# Mutations in a minibinder designed against a colicin D immunity protein domain

The target is a colicin D immunity protein domain-containing protein from Pseudomonadota, and the sequence used may represent a single domain of it.

Target sequence: MMFNQEVRKRVTDLHIFLHKAERYLPECDDGDAFVTMVFDHFETKPQFLSNEECEEILLELWKAYKEGRLD

The binder is a helical miniprotein of 92 residues.

Starting design: EELLRMKFSLKLLAIYAYALKIIRELEKGEISAKELREIVHNLIDLLKEQVPPELVAEVVEAFKRGDSEDALYKIYYLLEEIGSEAEEEENQ

Predicted structure:
């Protein structure tokens, strides 16, 4: 049974991961370069996600950045 | 009104990505009804911290009816709508 705090912890871990990845957005020319940059500089990803899931999420972050939808 | 002015925050993106993962697990039959109810309850609490209460009213109503699956999909669609409306405002 999942404890009440596990969901919040996982979302928080993912939020922190995205926040750290965000700083590489202006350094990259495309989404694939961004994903590569993030994986090259990060030794850990949220452990509840596969590499493929992380790539998908990073590409969504890239898309939002290029479209001016991020805070 | 609030929806039309919101940018898609990193916290909202994190909630969106997690909801999608749970939807995929649900479709594979990997989540019990009790686990789903607990997950959705927590996602609603997180979402309430980020968006005005009127935007989550339908999610909360579905959850209170005991339809946690409907509530989960409504969370997902709400967050897709927020992303799309932010893009539309950029085109104006």
């Amino acid at each position: 049974m999942m404890f009440n705090q596990e969901v919040r912890k996982r979302v928080t871990d993912l939020h922190i991961f995205l926040h750290k990845a965000e700083r590489y957005l202006p350094e990259c020319d495309d989404g694939d370069a961004f994903v590569t940059m993030v994986f090259d500089h990060f030794e850990t990803k949220p452990q509840f996600l596969s590499n493929e899931e992380c790539e998908e999420i990073l590409l969504e972050l890239w898309k939002a950045y290029k479209e001016g939808r991020l805070d | 009104e609030e929806l039309l002015r919101m940018k898609f925050s990193l916290k909202l993106l994190a909630i969106y990505a997690y909801a999608l993962k749970i939807i995929r697990e649900l479709e594979k039959g990997e989540i019990s009804a009790k686990e789903l109810r607990e997950i959705v309850h927590n996602l609603i609490d997180l979402l309430k911290e980020q968006v005005p209460p009127e935007l989550v009213a339908e999610v909360v109503e579905a959850f209170k009816r005991g339809d946690s699956e409907d509530a989960l999909y409504k969370i997902y669609y709400l967050l897709e709508e927020i992303g799309s409306e932010a893009e539309e405002e950029e085109n104006q």

The site on the target is largely helical. It combines hydrophobic residues, including Val7, Val11, Leu14, Leu18, Phe48, Ile57 and Leu61, with the basic Arg8 and Arg10, an acidic patch of Glu53, Glu56 and Glu60, and a C-terminal loop around Arg69. The starting binder meets it through helices 1, 2 and 4 and an N-terminal loop.

All structures and outcomes described here come from computational prediction and evaluation of the interface, not from measurement. Each candidate is built from the best design so far and compared with it.

## E87A

Binder Glu87, in helix 4, packs against target Arg69 and lies near the similarly charged Glu67. With E87A, the modelled interface is essentially unchanged. Alanine keeps the Arg69 contact and removes the charge pairing, which suggests that the repulsion costs little. The starting design is retained.

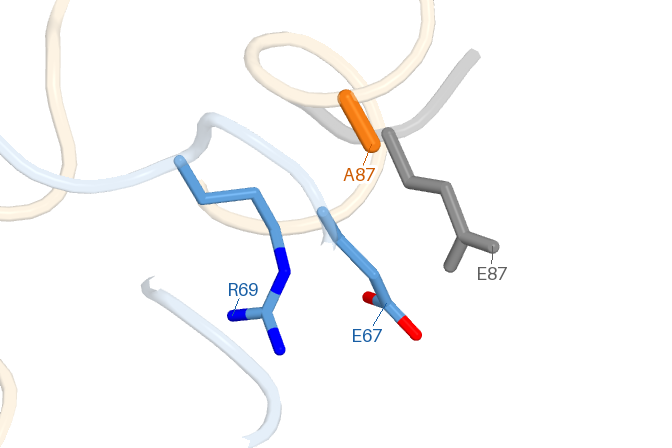
E87A beside target Glu67 and Arg69, with the old side chain in gray, the new one in orange and target residues in blue. Dashes in these pictures mark polar contacts in a single prediction; the text goes by what most predictions agree on, which may be fewer bonds.

## N42G + K74R

Binder Asn42, in helix 2, rests against target Asn4 and Val7, while Lys74 in helix 4 has no consistent target contact. The modelled interface improves, and both mutations are carried forward.

Gly42 only grazes the same target residues, and Arg74 makes no stable contact. Binder Leu46 gains packing on target Val7, and the Glu87 charge pairing disappears. Losing the Asn42 side chain may let helix 2 settle differently, but neither mutation is tested alone.

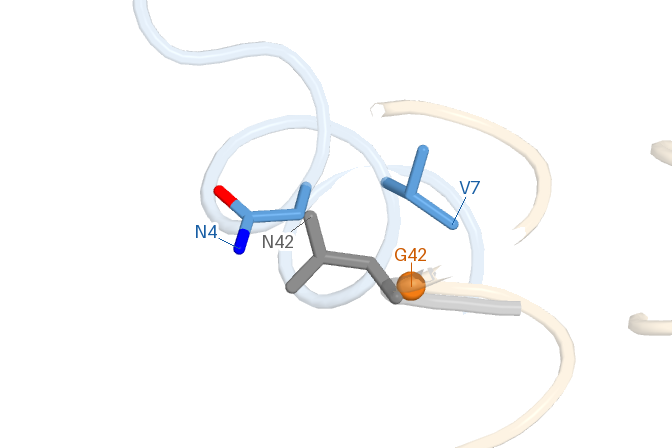
N42G with target Asn4 and Val7.

## A14S

In helix 1, binder Ala14 sits against target Leu14 and His15. Serine at this position leaves the modelled interface about the same and is not adopted. Both contacts persist, so the added hydroxyl appears to fit without finding a hydrogen-bond partner on the target.

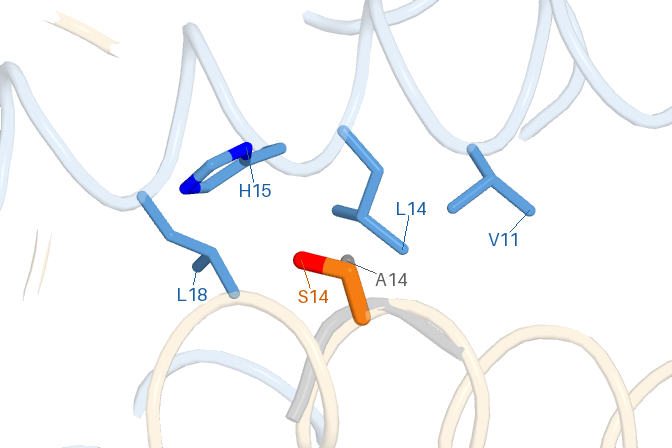
A14S among target Val11, Leu14, His15 and Leu18.

## L10F + E38K

Binder Leu10, in helix 1, contacts target Leu18, His19 and Glu22. Glu38, in helix 2, packs on target Phe3 and hydrogen-bonds to its backbone. The modelled interface deteriorates in this candidate, and the pair is discarded.

Phe10 additionally reaches target Leu61 and Leu70, but Lys38 lacks the backbone hydrogen bond, and binder Glu35 loses contact with Phe3. A looser hold on the target's N-terminus may be responsible, although a poor fit of the aromatic ring is also possible.

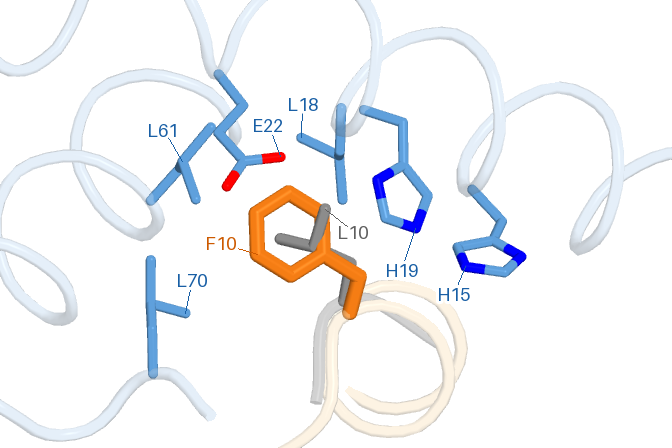
L10F with target Leu18, His19, Glu22, Leu61 and Leu70.

## A17L

Binder Ala17, in helix 1, touches target Ile57. Replacing it with leucine improves the modelled interface, and this candidate becomes the best design so far.

Leu17 packs against both Ile57 and Glu60 of the target, probably filling space that a methyl group leaves open. The gain comes even though binder Leu46 loses its Val7 contact and Glu87 again approaches target Glu67.

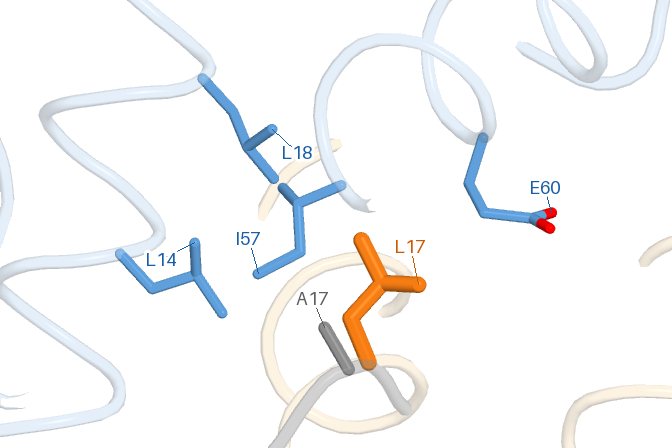
A17L with target Leu14, Leu18, Ile57 and Glu60.

## I15W + E87R + E90K

Binder Ile15, in helix 1, grazes target Val11. In helix 4, Glu87 lies against target Arg69 and near Glu67, and Glu90 lightly touches Gly68. Together, the mutations cause the modelled interface to deteriorate, and none is kept.

Trp15 packs on Val11, but Arg87 places a positive charge beside Arg69, and Lys90 has no lasting contact. Binder Lys7 also loses a hydrogen bond to the Gly68 backbone, and binder Tyr18 leaves target Val7. Repulsion and crowding by tryptophan are both plausible causes.

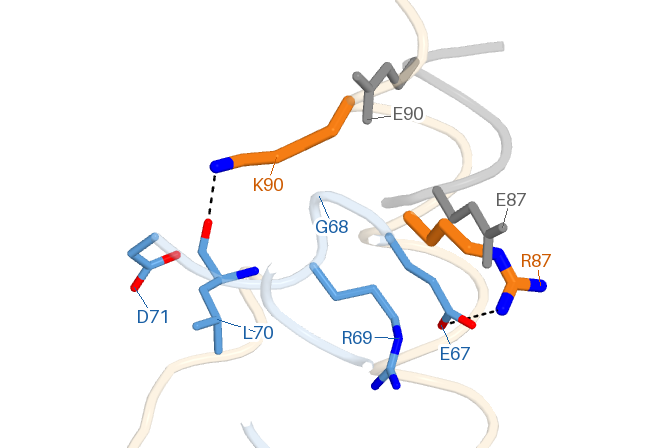
E87R + E90K beside the target segment from Glu67 to Asp71.

## I15F + I39R

Here binder Ile15, marginally in contact with target Val11, is mutated along with Ile39, which packs from helix 2 onto target Val7. The modelled interface deteriorates, so both isoleucines stay.

Phe15 takes up packing on Val11, while binder Leu46 shifts from Val11 to Val7. Arg39 still touches Val7 but brings its charge close to target Arg10. Either that repulsion or the aromatic bulk could outweigh the packing gained by binder Leu17 on target Leu18 and binder His41 on target Phe3.

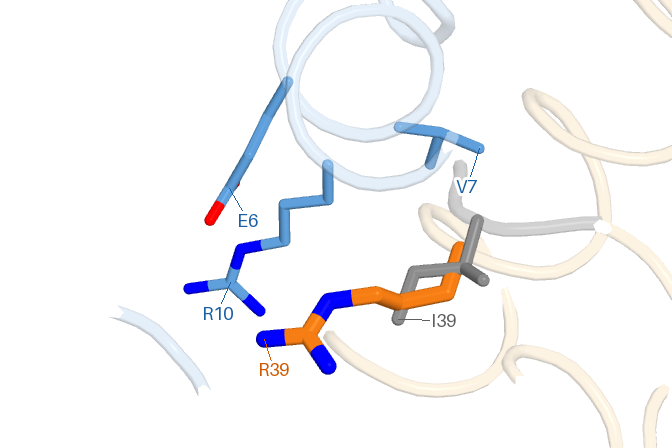
I39R near target Glu6, Val7 and Arg10.

## L20R + G83S

Binder Leu20, in helix 1, has no consistent target contact, and Gly83, in helix 4, only brushes target Arg69. The modelled interface holds roughly level, and the best design so far stands.

Arg20 forms salt bridges with target Glu56 and Glu60 and packs on the latter. Ser83 hydrogen-bonds to Arg69, and binder Glu90 rests more firmly on target Gly68. The chemistry is complementary, and these contacts do not explain the lack of gain.

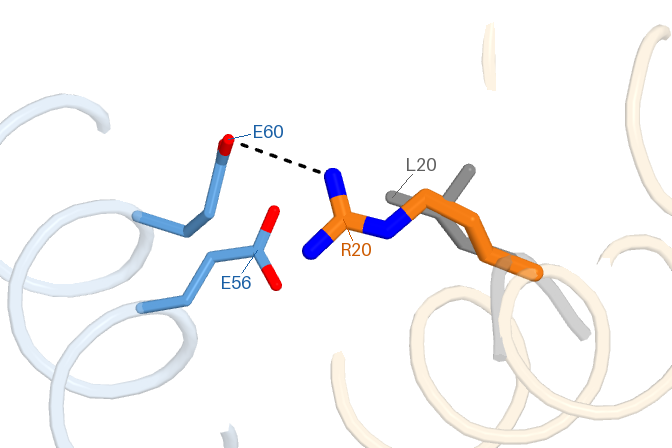
L20R facing target Glu56 and Glu60.

## L20R + G83S + E90A

This candidate repeats the mutations at binder Leu20, which lacks a stable target contact, and Gly83, which brushes target Arg69. It also replaces Glu90, in light contact with target Gly68. The modelled interface improves, and all three mutations are carried forward.

The Arg20 salt bridges and Ser83 hydrogen bond recur, and Ala90 packs on Gly68. Binder Phe8 and Ala86 gain packing on target Arg69, as does binder Leu10 on target Leu70, while Lys7 and Phe8 lose hydrogen bonds to this loop's backbone.

E90A is the only difference from the preceding candidate, so it tips the balance in this background. A small, uncharged side chain may seat better against the loop, though its effect without the other two mutations is unknown.

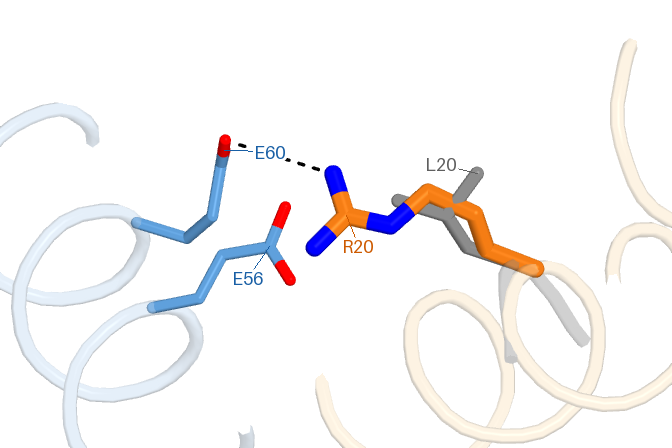
L20R with target Glu56 and Glu60.

## E2N + K7R + K21H

In the binder's N-terminal loop, Glu2 has no regular target contact and Lys7 packs on target Asp71. Binder Lys21, in helix 1, lies against target Phe48 and Leu49 and forms a salt bridge with Glu53. With these mutations the modelled interface deteriorates, and the candidate is dropped.

His21 preserves the packing but not the salt bridge, and binder Glu25 now lies close to the similarly charged Glu53. Asn2 makes no stable contact, Arg7 only grazes Asp71, and binder Phe8 leaves target Arg69. Lost charge complementarity is a likely contributor, though K21H is not isolated.

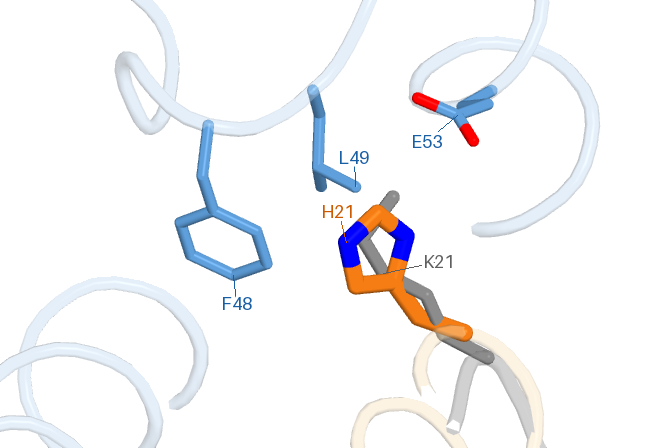
K21H with target Phe48, Leu49 and Glu53.

## K11R

Binder Lys11, in helix 1, packs against target His15. Arginine makes no appreciable difference to the modelled interface, so lysine remains. Arg11 keeps the packing and adds a hydrogen bond to His15, whose benefit may be offset by the cost of ordering a flexible side chain.

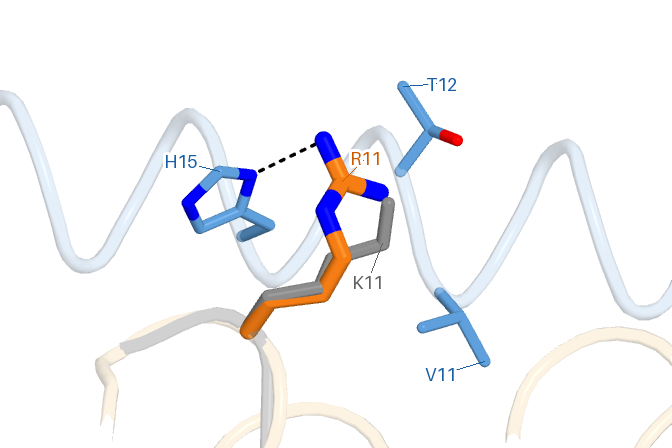
K11R beside target Val11, Thr12 and His15.

## A14S

Binder Ala14, still against target Leu14 and His15, is changed to serine in the current background. Once again the modelled interface is about the same. Ser14 reproduces alanine's contacts, consistent with their similar size, and is not retained.

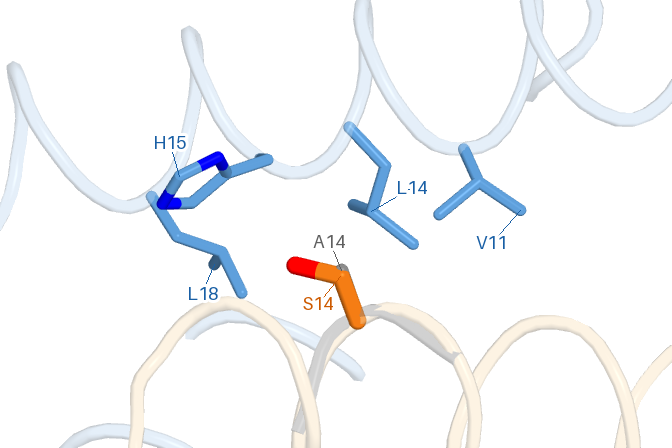
A14S surrounded by target Val11, Leu14, His15 and Leu18.

## A14G + G42S + E87W

Binder Ala14 packs on target Leu14 and His15, Gly42 grazes target Asn4 and Val7, and Glu87 contacts target Glu67 and Arg69. The combination leaves the modelled interface largely unchanged and is set aside.

Gly14 only lightly touches target Leu14 and Leu18. Ser42 packs on Asn4 and Val7 and hydrogen-bonds to Asn4, while Trp87 keeps the glutamate's packing without its charge. Gains and losses may cancel, or each mutation may matter little.

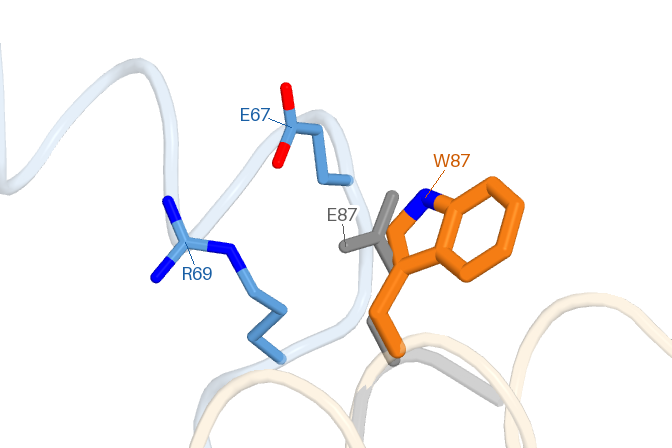
E87W against target Glu67 and Arg69.

## E87A

Binder Glu87, now packed on target Arg69 and the like-charged Glu67, is again replaced by alanine. No clear change in the modelled interface follows, and glutamate stays.

Ala87 keeps only the Arg69 contact. Binder Lys7 gains a salt bridge to target Asp71, and binder Asp45 a hydrogen bond to target Asn4. As before, relieving the repulsion seems to be worth little.

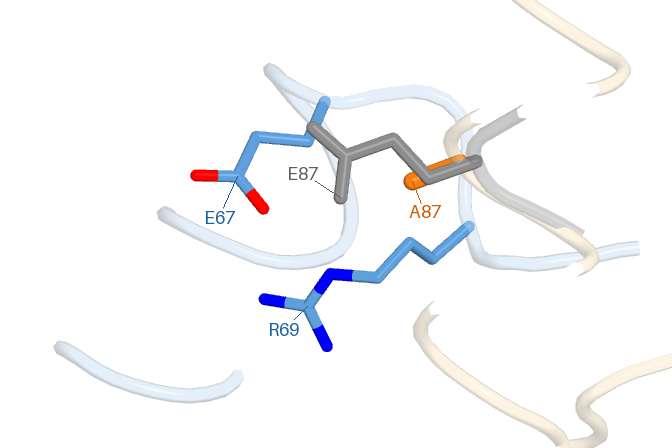
E87A next to target Glu67 and Arg69.

## D45E

Binder Asp45, in helix 2, makes glancing contact with target Asn4 and Arg8. The modelled interface remains comparable with glutamate, which is not adopted. Glu45 has no persistent target contact, suggesting that this position is peripheral.

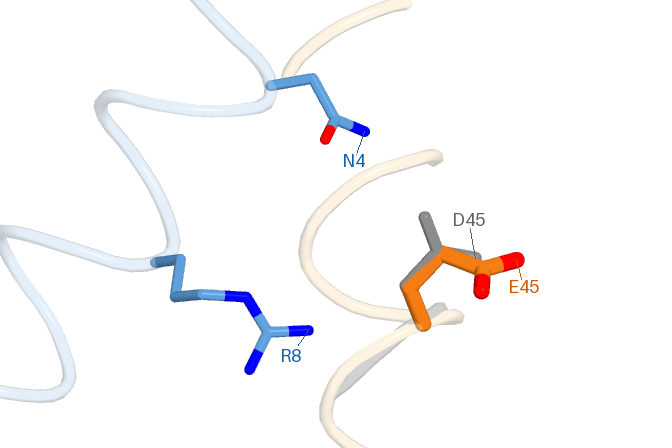
D45E near target Asn4 and Arg8.

## A14S + N91Q

Binder Ala14 rests on target Leu14 and His15, while Asn91, in helix 4, brushes target Glu67. Mutating both leaves the modelled interface much as it was, and neither mutation is kept. Ser14 preserves its contacts, Gln91 has no stable partner, and binder Asp45 hydrogen-bonds to target Asn4. These conservative changes appear to leave the main packing intact.

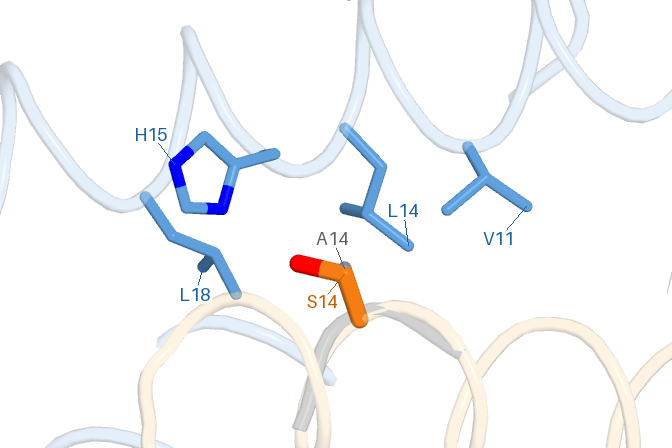
A14S with target Val11, Leu14, His15 and Leu18.

## K11M + S83K

Binder Lys11 packs on target His15, and binder Ser83 hydrogen-bonds to target Arg69. The modelled interface deteriorates, and the pair is rejected.

Met11 contacts target Val11 as well as His15, and binder Asp45 bonds to target Asn4, but Lys83 replaces a hydrogen bond with a like charge beside Arg69. Binder Phe8, Leu10 and Leu13 lose packing on target Arg69, Leu70 and Leu61, respectively. Repulsion at the loop is a plausible cause, although K11M may contribute.

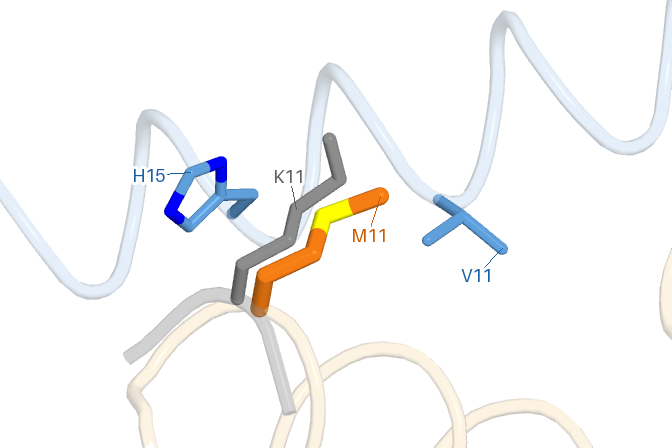
K11M beside target Val11 and His15.

## Final design

The best design overall carries A17L + L20R + N42G + K74R + G83S + E90A. Its modelled interface is confidently predicted and greatly improved over the start.

Final sequence: EELLRMKFSLKLLAIYLYARKIIRELEKGEISAKELREIVHGLIDLLKEQVPPELVAEVVEAFKRGDSEDALYRIYYLLEEISSEAEEEANQ

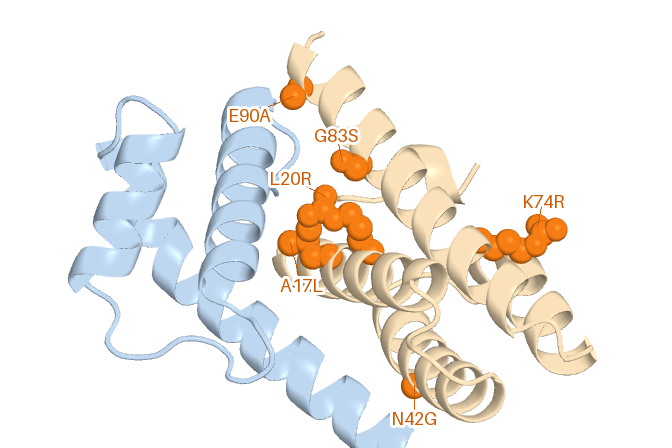
The final complex, with the target in pale blue, the binder in pale orange and side chains that differ from the start as orange spheres.

## What the predictions favor at this target

Binder helix 1 carries much of the modelled interface. Leu10, Leu13, Leu17 and Tyr18 cover the target's hydrophobic surface, and leucine in place of alanine at position 17, against target Ile57, is the clearest individual gain. Binder position 14 accepts alanine or serine. From helix 2, Ile39, Leu43 and Leu46 cover target Val7, beside a Gly42 whose own contribution is unresolved.

Around this core, the favored design matches the target's charges. Binder Arg20, Lys21 and Arg24 face target Glu53, Glu56 and Glu60, while binder Glu49 pairs with target Arg8. At the target's C-terminal loop, the predictions favor small, uncharged binder residues: Ser83 bonded to Arg69 and Ala90 against Gly68, adopted together with Arg20. Binder position 87 accepts glutamate or alanine equally well.

The predictions argue against positive charge at binder positions 83 and 87 near target Arg69, or at position 39 near target Arg10. They also disfavor aromatic residues at binder position 15 and the loss of the polar contacts made by binder Lys21 and Glu38. Each of these cautions is inferred from candidates with several mutations. Finally, an added hydrogen bond or salt bridge does not by itself ensure a better modelled interface.